Interviewer: A tryptophan sits among the strands of this site, in the company of other aromatic residues and charged side chains. The target is a Knr4/Smi1-like domain-containing protein from Tenacibaculum: MQLLKDYEAKKNISFPIVYIDFFSKYQKKLPHGLVGTDVFNGVEDLNLWAKELLNENNVKDFLREDDFVFMMHQGYMFWYFKISGDENPMVYSYFEGDLKPKDRGKLKYFLAEYI

The starting minibinder is: VREDLEELVDLFFYEDASTEEKIKKFLEIYRKYKKNVEEKAKRRGPRFLSRNLSPEEIAKQMVTFLERMAKSGRYSYEDALKFLLGFFQ

Co-folded model of the target and the binder:
């Protein structure tokens, strides 16, 4: 929890309530379905790693300043949502080989499949 | 590579395979293409988190993740294949 609050203060943003609830419940022990996946731990690395992936594949950097990459798998797939005031935002994914991101459903239902 | 991975994805989308059968098939493919996986690990560096995991641990995690992708109804056969190609190719 303190990690999220520190990030919110530093970036002057507010995370969606769905994300705050998920993080508060699972920060200490990831759900079984997410073990071995990079999930946000307060590091800008995931946004940076996602941009590195796009660059390596010569894909236009479609990530904006309000995009938050919260999950990455093995360095070649990532998922993000927009920090916009929406408490349950749409999740988008990028898999290596794609030309553009794809919609993966609202964050609440997306996360529920990994719990 | 792709043909082997299609056989694996078929177990998730078109066959009534057990998790154990999926893990066995994954491990067959992993042993066959281990050099590819090692090359991906070097290229990706810190982004590649399968380091320090046994092949069995990797298989369980990948199969579990792919089972959830297939069950969700929000990912296509091709998405599942890309998931595996990114790891093995």
């Amino acid at each position: 929890m303190q990690l999220l609050k520190d990030y919110e203060a530093k970036k002057n943003i507010s995370f969606p309530i769905v994300y705050i609830d998920f993080f508060s419940k699972y920060q200490k022990k990831l759900p079984h379905g997410l073990v071995g996946t990079d999930v946000f731990n307060g590091v800008e690395d995931l946004n940076l790693w996602a941009k590195e992936l796009l660059n390596e594949n010569n894909v236009k950097d479609f990530l904006r300043e309000d995009d938050f990459v919260f999950m990455m798998h093995q360095g070649y797939m990532f998922w993000y949502f927009k920090i916009s005031g929406d408490e349950n935002p749409m999740v988008y994914s990028y898999f290596e080989g794609d030309l553009k991101p794809k919609d993966r459903g609202k964050l609440k239902y997306f996360l529920a499949e990994y719990i | 590579v792709r043909e082997d991975l299609e056989e694996l994805v078929d177990l998730f989308f078109y066959e009534d395979a057990s998790t154990e059968e999926k893990i066995k098939k994954f491990l067959e493919i992993y042993r066959k293409y281990k050099k590819n996986v090692e090359e991906k690990a070097k290229r990706r560096g810190p982004r590649f988190l399968s380091r320090n995991l046994s092949p069995e641990e990797i298989a369980k995690q990948m199969v579990t993740f792919l089972e959830r992708m297939a069950k969700s109804g929000r990912y296509s056969y091709e998405d599942a294949l890309k998931f595996l190609l990114g790891f093995f190719q």

How do they meet?

Designer: Binder F65 and Y75 touch that tryptophan, W79, while binder R47 and D79 form salt bridges with the target. All structures and outcomes here come from computation, not from experiment.

Interviewer: What comes of F65H with Y75F?

Designer: The pair ranks lower than the start, our incumbent. Histidine gains a hydrogen bond to target Y114 but loses packing on M71 and H73. Phenylalanine lacks the hydroxyl that bonds to target W79. This step cannot separate their effects.

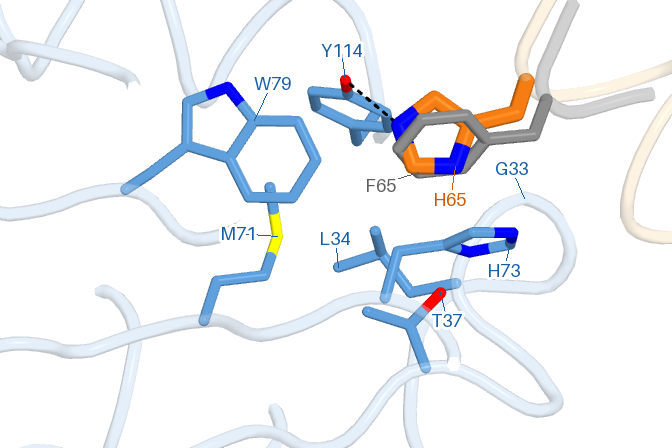
F65H, old side chain gray and new orange, with target residues including W79 and Y114 in blue. Only one of the repeated predictions is pictured each time, with dashes for its possible hydrogen bonds; the discussion ignores those that don't recur across predictions.

Interviewer: And Y75N with F83R?

Designer: That design is less likely to bind, by the model. The original rings rest against target F95, R104, H73 and M77. Losing them may remove important packing, but the variant has no reliable placement to inspect.

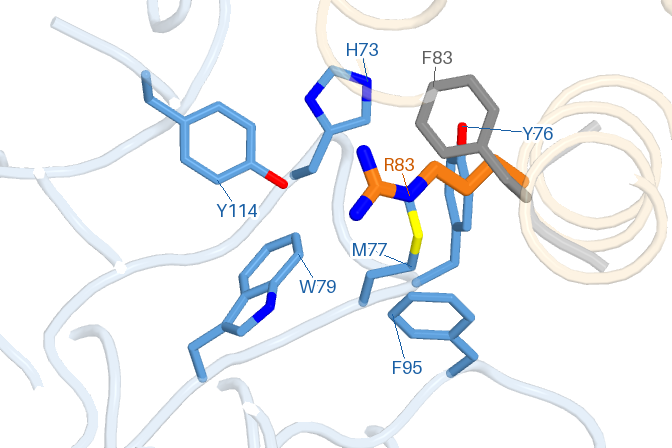
F83R beside target H73, Y76 and M77.

Interviewer: What about R68K with D79Y?

Designer: It scores below the incumbent. Lysine loses arginine's hydrogen bonds to the target backbone at E113 and Y114. Tyrosine bonds to target D98 and K102 but gives up the salt bridges to K102 and R104. Either loss could matter.

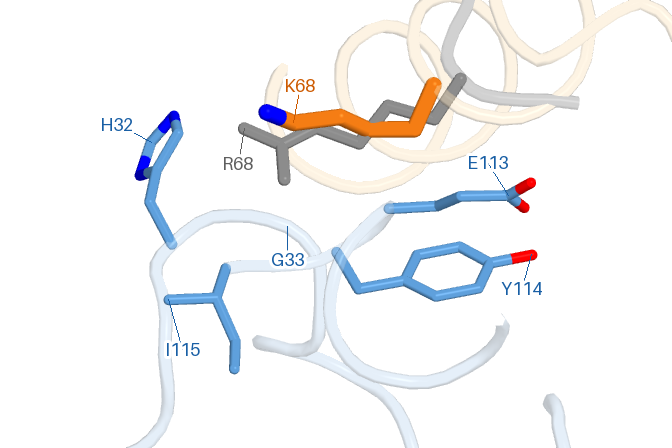
R68K near target E113 and Y114.

Interviewer: How does F87Y fare?

Designer: It ranks about level. The ring keeps target Y76 and also reaches Q74, while binder L49 and S50 lose their backbone hydrogen bonds to that glutamine. The start stays.

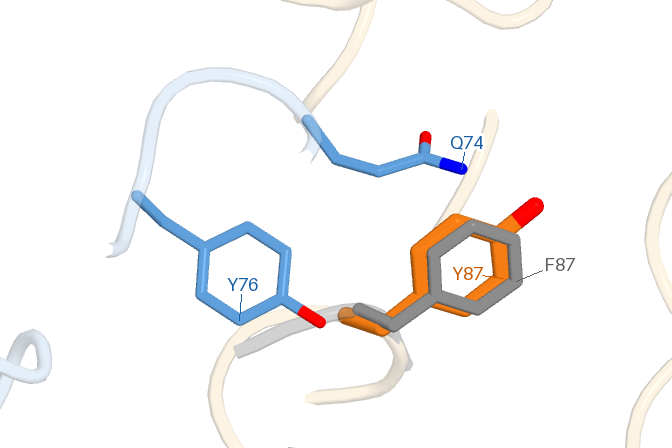
F87Y with target Q74 and Y76.

Interviewer: What does D79S do?

Designer: It is expected to reduce affinity. Neutral serine cannot reproduce the salt bridges to target K102 and R104, a plausible cause, although the new binding arrangement is uncertain.

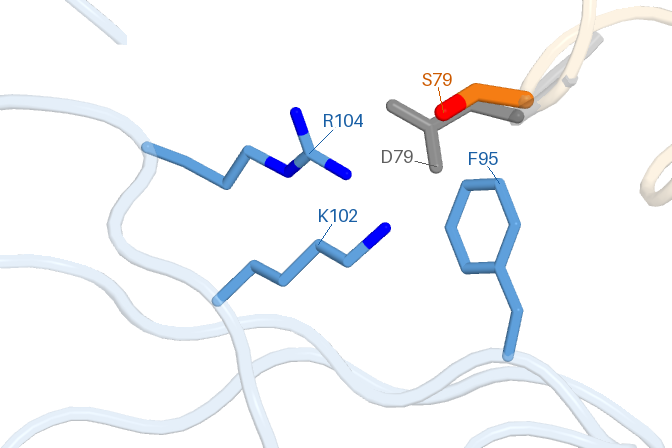
D79S beside target F95, K102 and R104.

Interviewer: And Y75W with F83L?

Designer: They rank lower, with no dependable pose. Tryptophan may be too bulky beside target W79, or leucine may cover target H73 and M77 poorly.

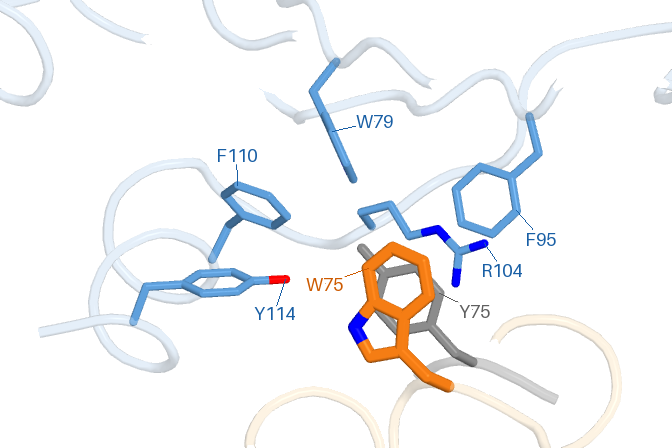
Y75W among target W79, F95 and R104.

Interviewer: What happens with M62Q and R68I?

Designer: Together they are predicted to stabilize the complex, giving a new incumbent. Glutamine hydrogen-bonds to target H73, where methionine only packs. Isoleucine trades arginine's hydrogen bonds for packing across target G33, E113 and Y114. Both carry forward, with the credit unresolved.

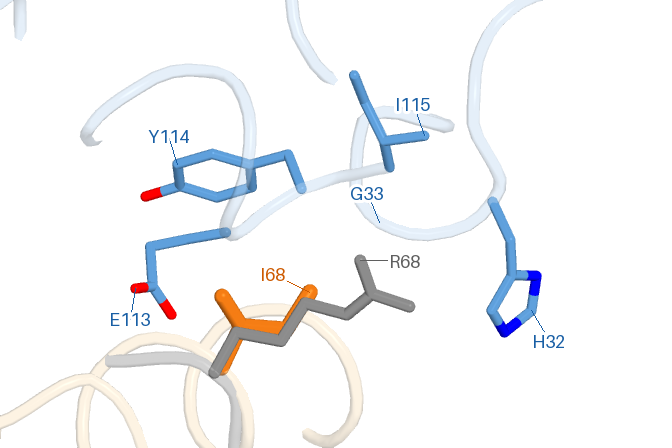
R68I near target G33, E113 and Y114.

Interviewer: How about binder R74Q?

Designer: The ranking hardly moves, so arginine stays. The backbone hydrogen bond to target R104 survives, and glutamine's added packing on target R104 and Y109 brings no evident benefit.

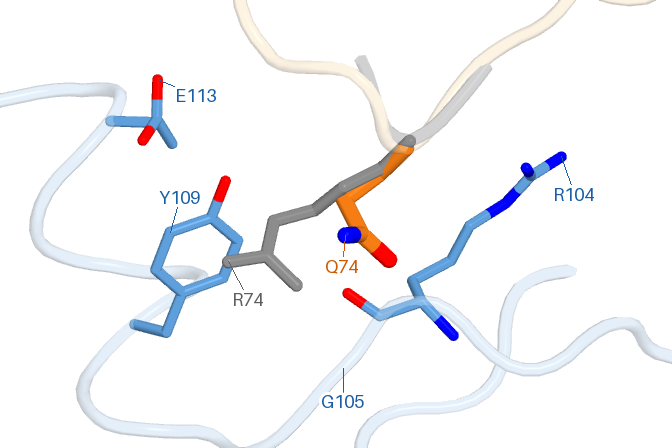
R74Q with target R104, Y109 and E113.

Interviewer: And D79E?

Designer: It scores below the incumbent. The salt bridges to target K102 and R104 persist, but binder R44, R47 and L49 lose some packing. Perhaps the longer side chain shifts how the binder sits.

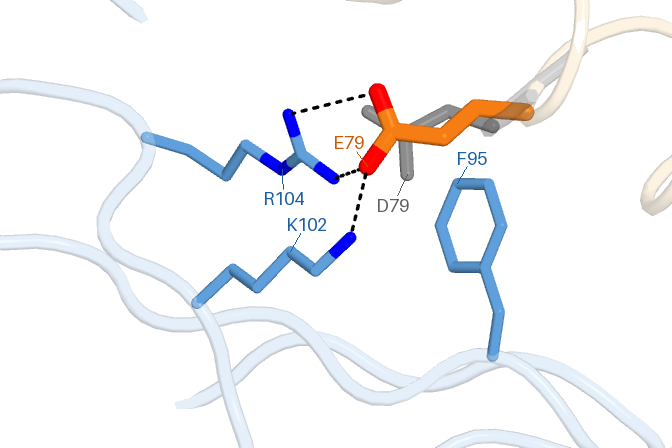
D79E beside target F95, K102 and R104.

Interviewer: What of L49K with Y75F?

Designer: This step is predicted to destabilize the complex. Lysine adds a salt bridge to target D38, but phenylalanine loses the bond to target W79 and the packing on R104. Neither replacement is kept.

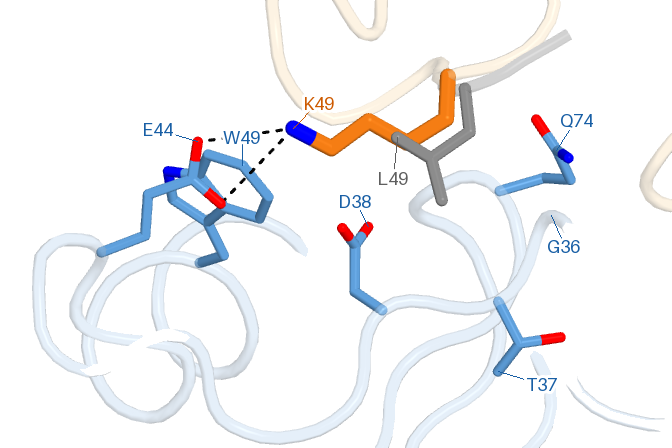
L49K near target D38, W49 and Q74.

Interviewer: What does F65H do alone?

Designer: It ranks higher and joins the incumbent. Histidine gives up packing on target M71, H73 and W79 for hydrogen bonds to T37, Y114 and the G33 backbone, so a polar ring seems to suit this spot. Y75F may have masked that earlier, though the binder now also carries Q62 and I68.

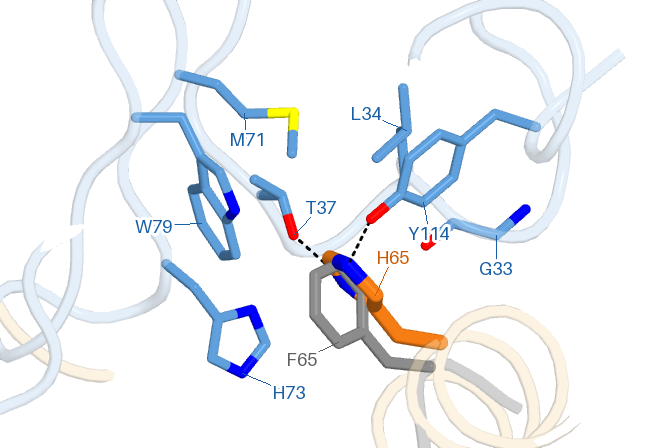
F65H among target G33, T37 and Y114.

Interviewer: And L49K alone?

Designer: It is expected to enhance affinity, and is carried forward. The backbone bond to target Q74 remains, and lysine pairs with acidic target D38 as leucine cannot. That points to Y75F as the liability in their earlier combination.

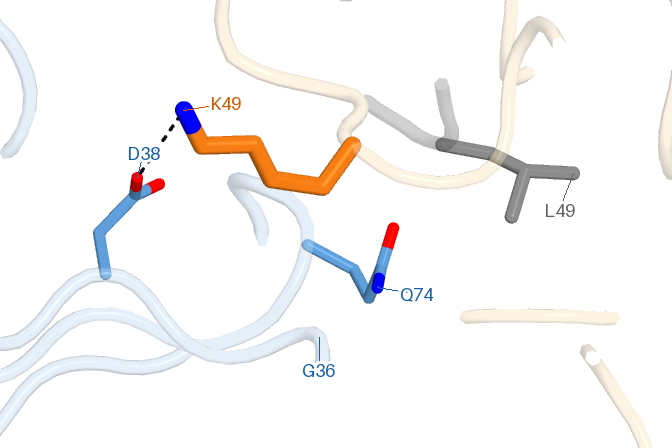
L49K with target G36, D38 and Q74.

Interviewer: What follows from P46K with T64E?

Designer: Essentially a tie, so neither stays. Binder position 46 still only grazes target W49, and 64 still leans on target H32. Binder K40 takes over from R44 in the salt bridge to target E96.

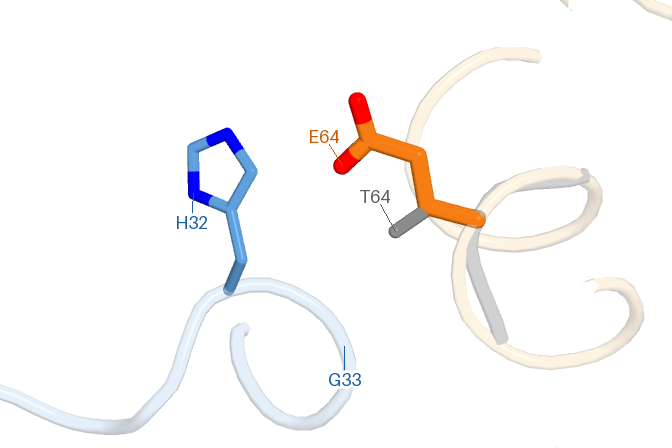
T64E beside target H32 and G33.

Interviewer: How does Y75F fare by itself?

Designer: It ranks lower. Removing just the hydroxyl costs the hydrogen bond to target W79 and packing on R104, though the ring still meets F95. Binder Q62 and R74 also lose hydrogen bonds, suggesting that the tyrosine helps seat the wider interface.

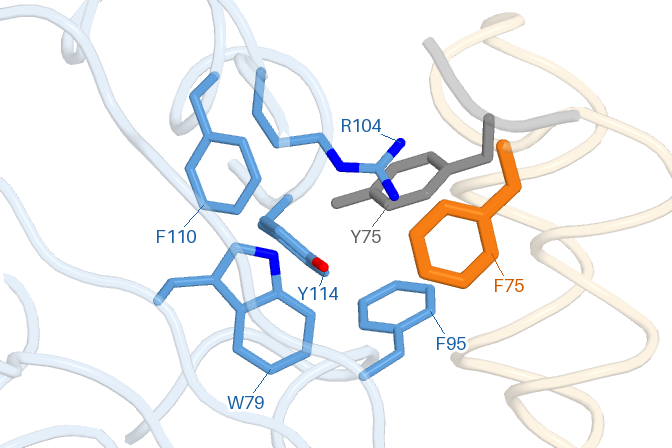
Y75F among target W79, F95 and R104.

Interviewer: And R31E?

Designer: Predicted affinity is about unchanged, and the incumbent stays. Neither side chain makes lasting contact with the target, which probably explains why reversing the charge matters so little.

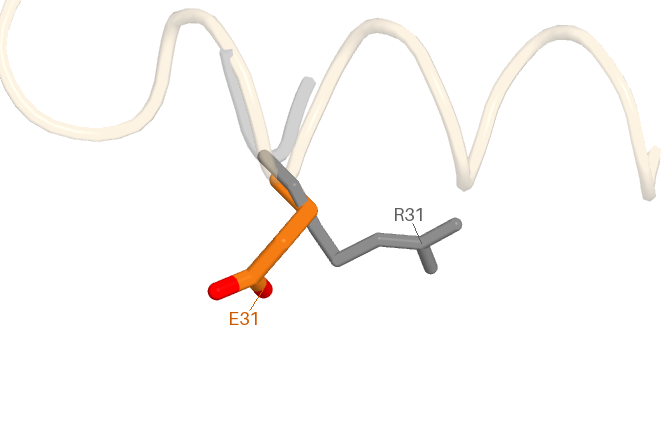
R31E on the binder, with no target residue close enough to draw.

Interviewer: What about I58A with T64E?

Designer: The pair scores about even and is not adopted. Binder position 58 has no consistent target contact either way, and 64 keeps target H32. Extra packing by binder F48, K49 and Q62 yields no clear advantage.

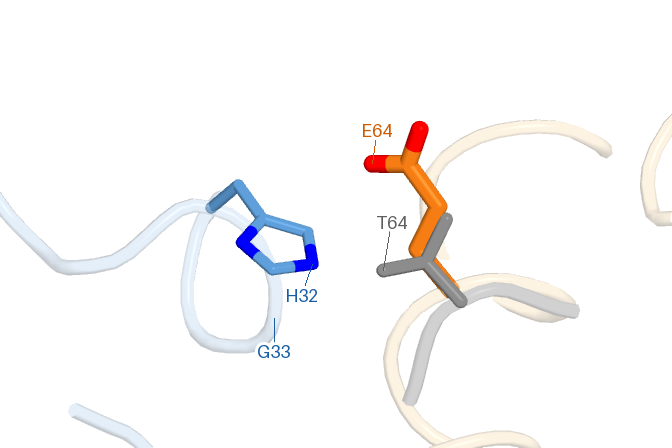
T64E near target H32 and G33.

Interviewer: And I58A with Y75F?

Designer: By the model, it is less likely to bind. Binder position 58 remains uninvolved. Phenylalanine keeps its packing on target F95 and R104 this time, leaving the missing W79 hydrogen bond as the loss shared by every Y75F variant.

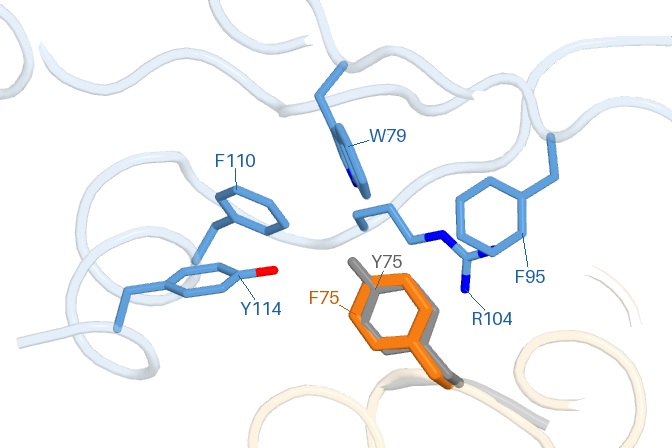
Y75F with target W79, F95 and R104.

Interviewer: Which design is best overall?

Designer: The one carrying L49K, M62Q, F65H and R68I, which ranks far higher than the start and has a confidently predicted interface: VREDLEELVDLFFYEDASTEEKIKKFLEIYRKYKKNVEEKAKRRGPRFKSRNLSPEEIAKQQVTHLEIMAKSGRYSYEDALKFLLGFFQ

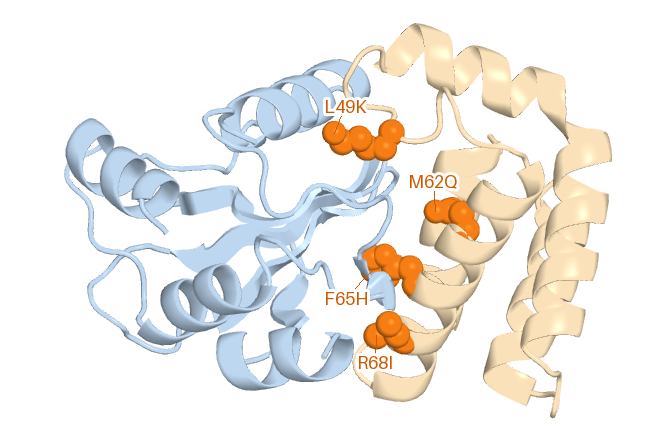
The final complex, target pale blue and binder pale orange, with side chains that differ from the start as orange spheres.

Interviewer: What does this target want from a binder?

Designer: The predictions favor tyrosine at binder 75, bonding to target W79, and aspartate at binder 79, facing target K102 and R104. They favor histidine at 65 for the polar groups of target G33, T37 and Y114, and lysine at 49 opposite target D38. Binder Q62 and I68 are supported as a pair.

Binder R47 bridges to target E52 and E56, and binder F83 covers target H73 and M77, though neither is varied alone. Binder 87 accepts phenylalanine or tyrosine, and positions 31, 46, 58, 64 and 74 tolerate the replacements tried. The predictions argue against removing the hydroxyl at 75, neutralizing or lengthening the acid at 79, and replacing the rings at 75 and 83 together.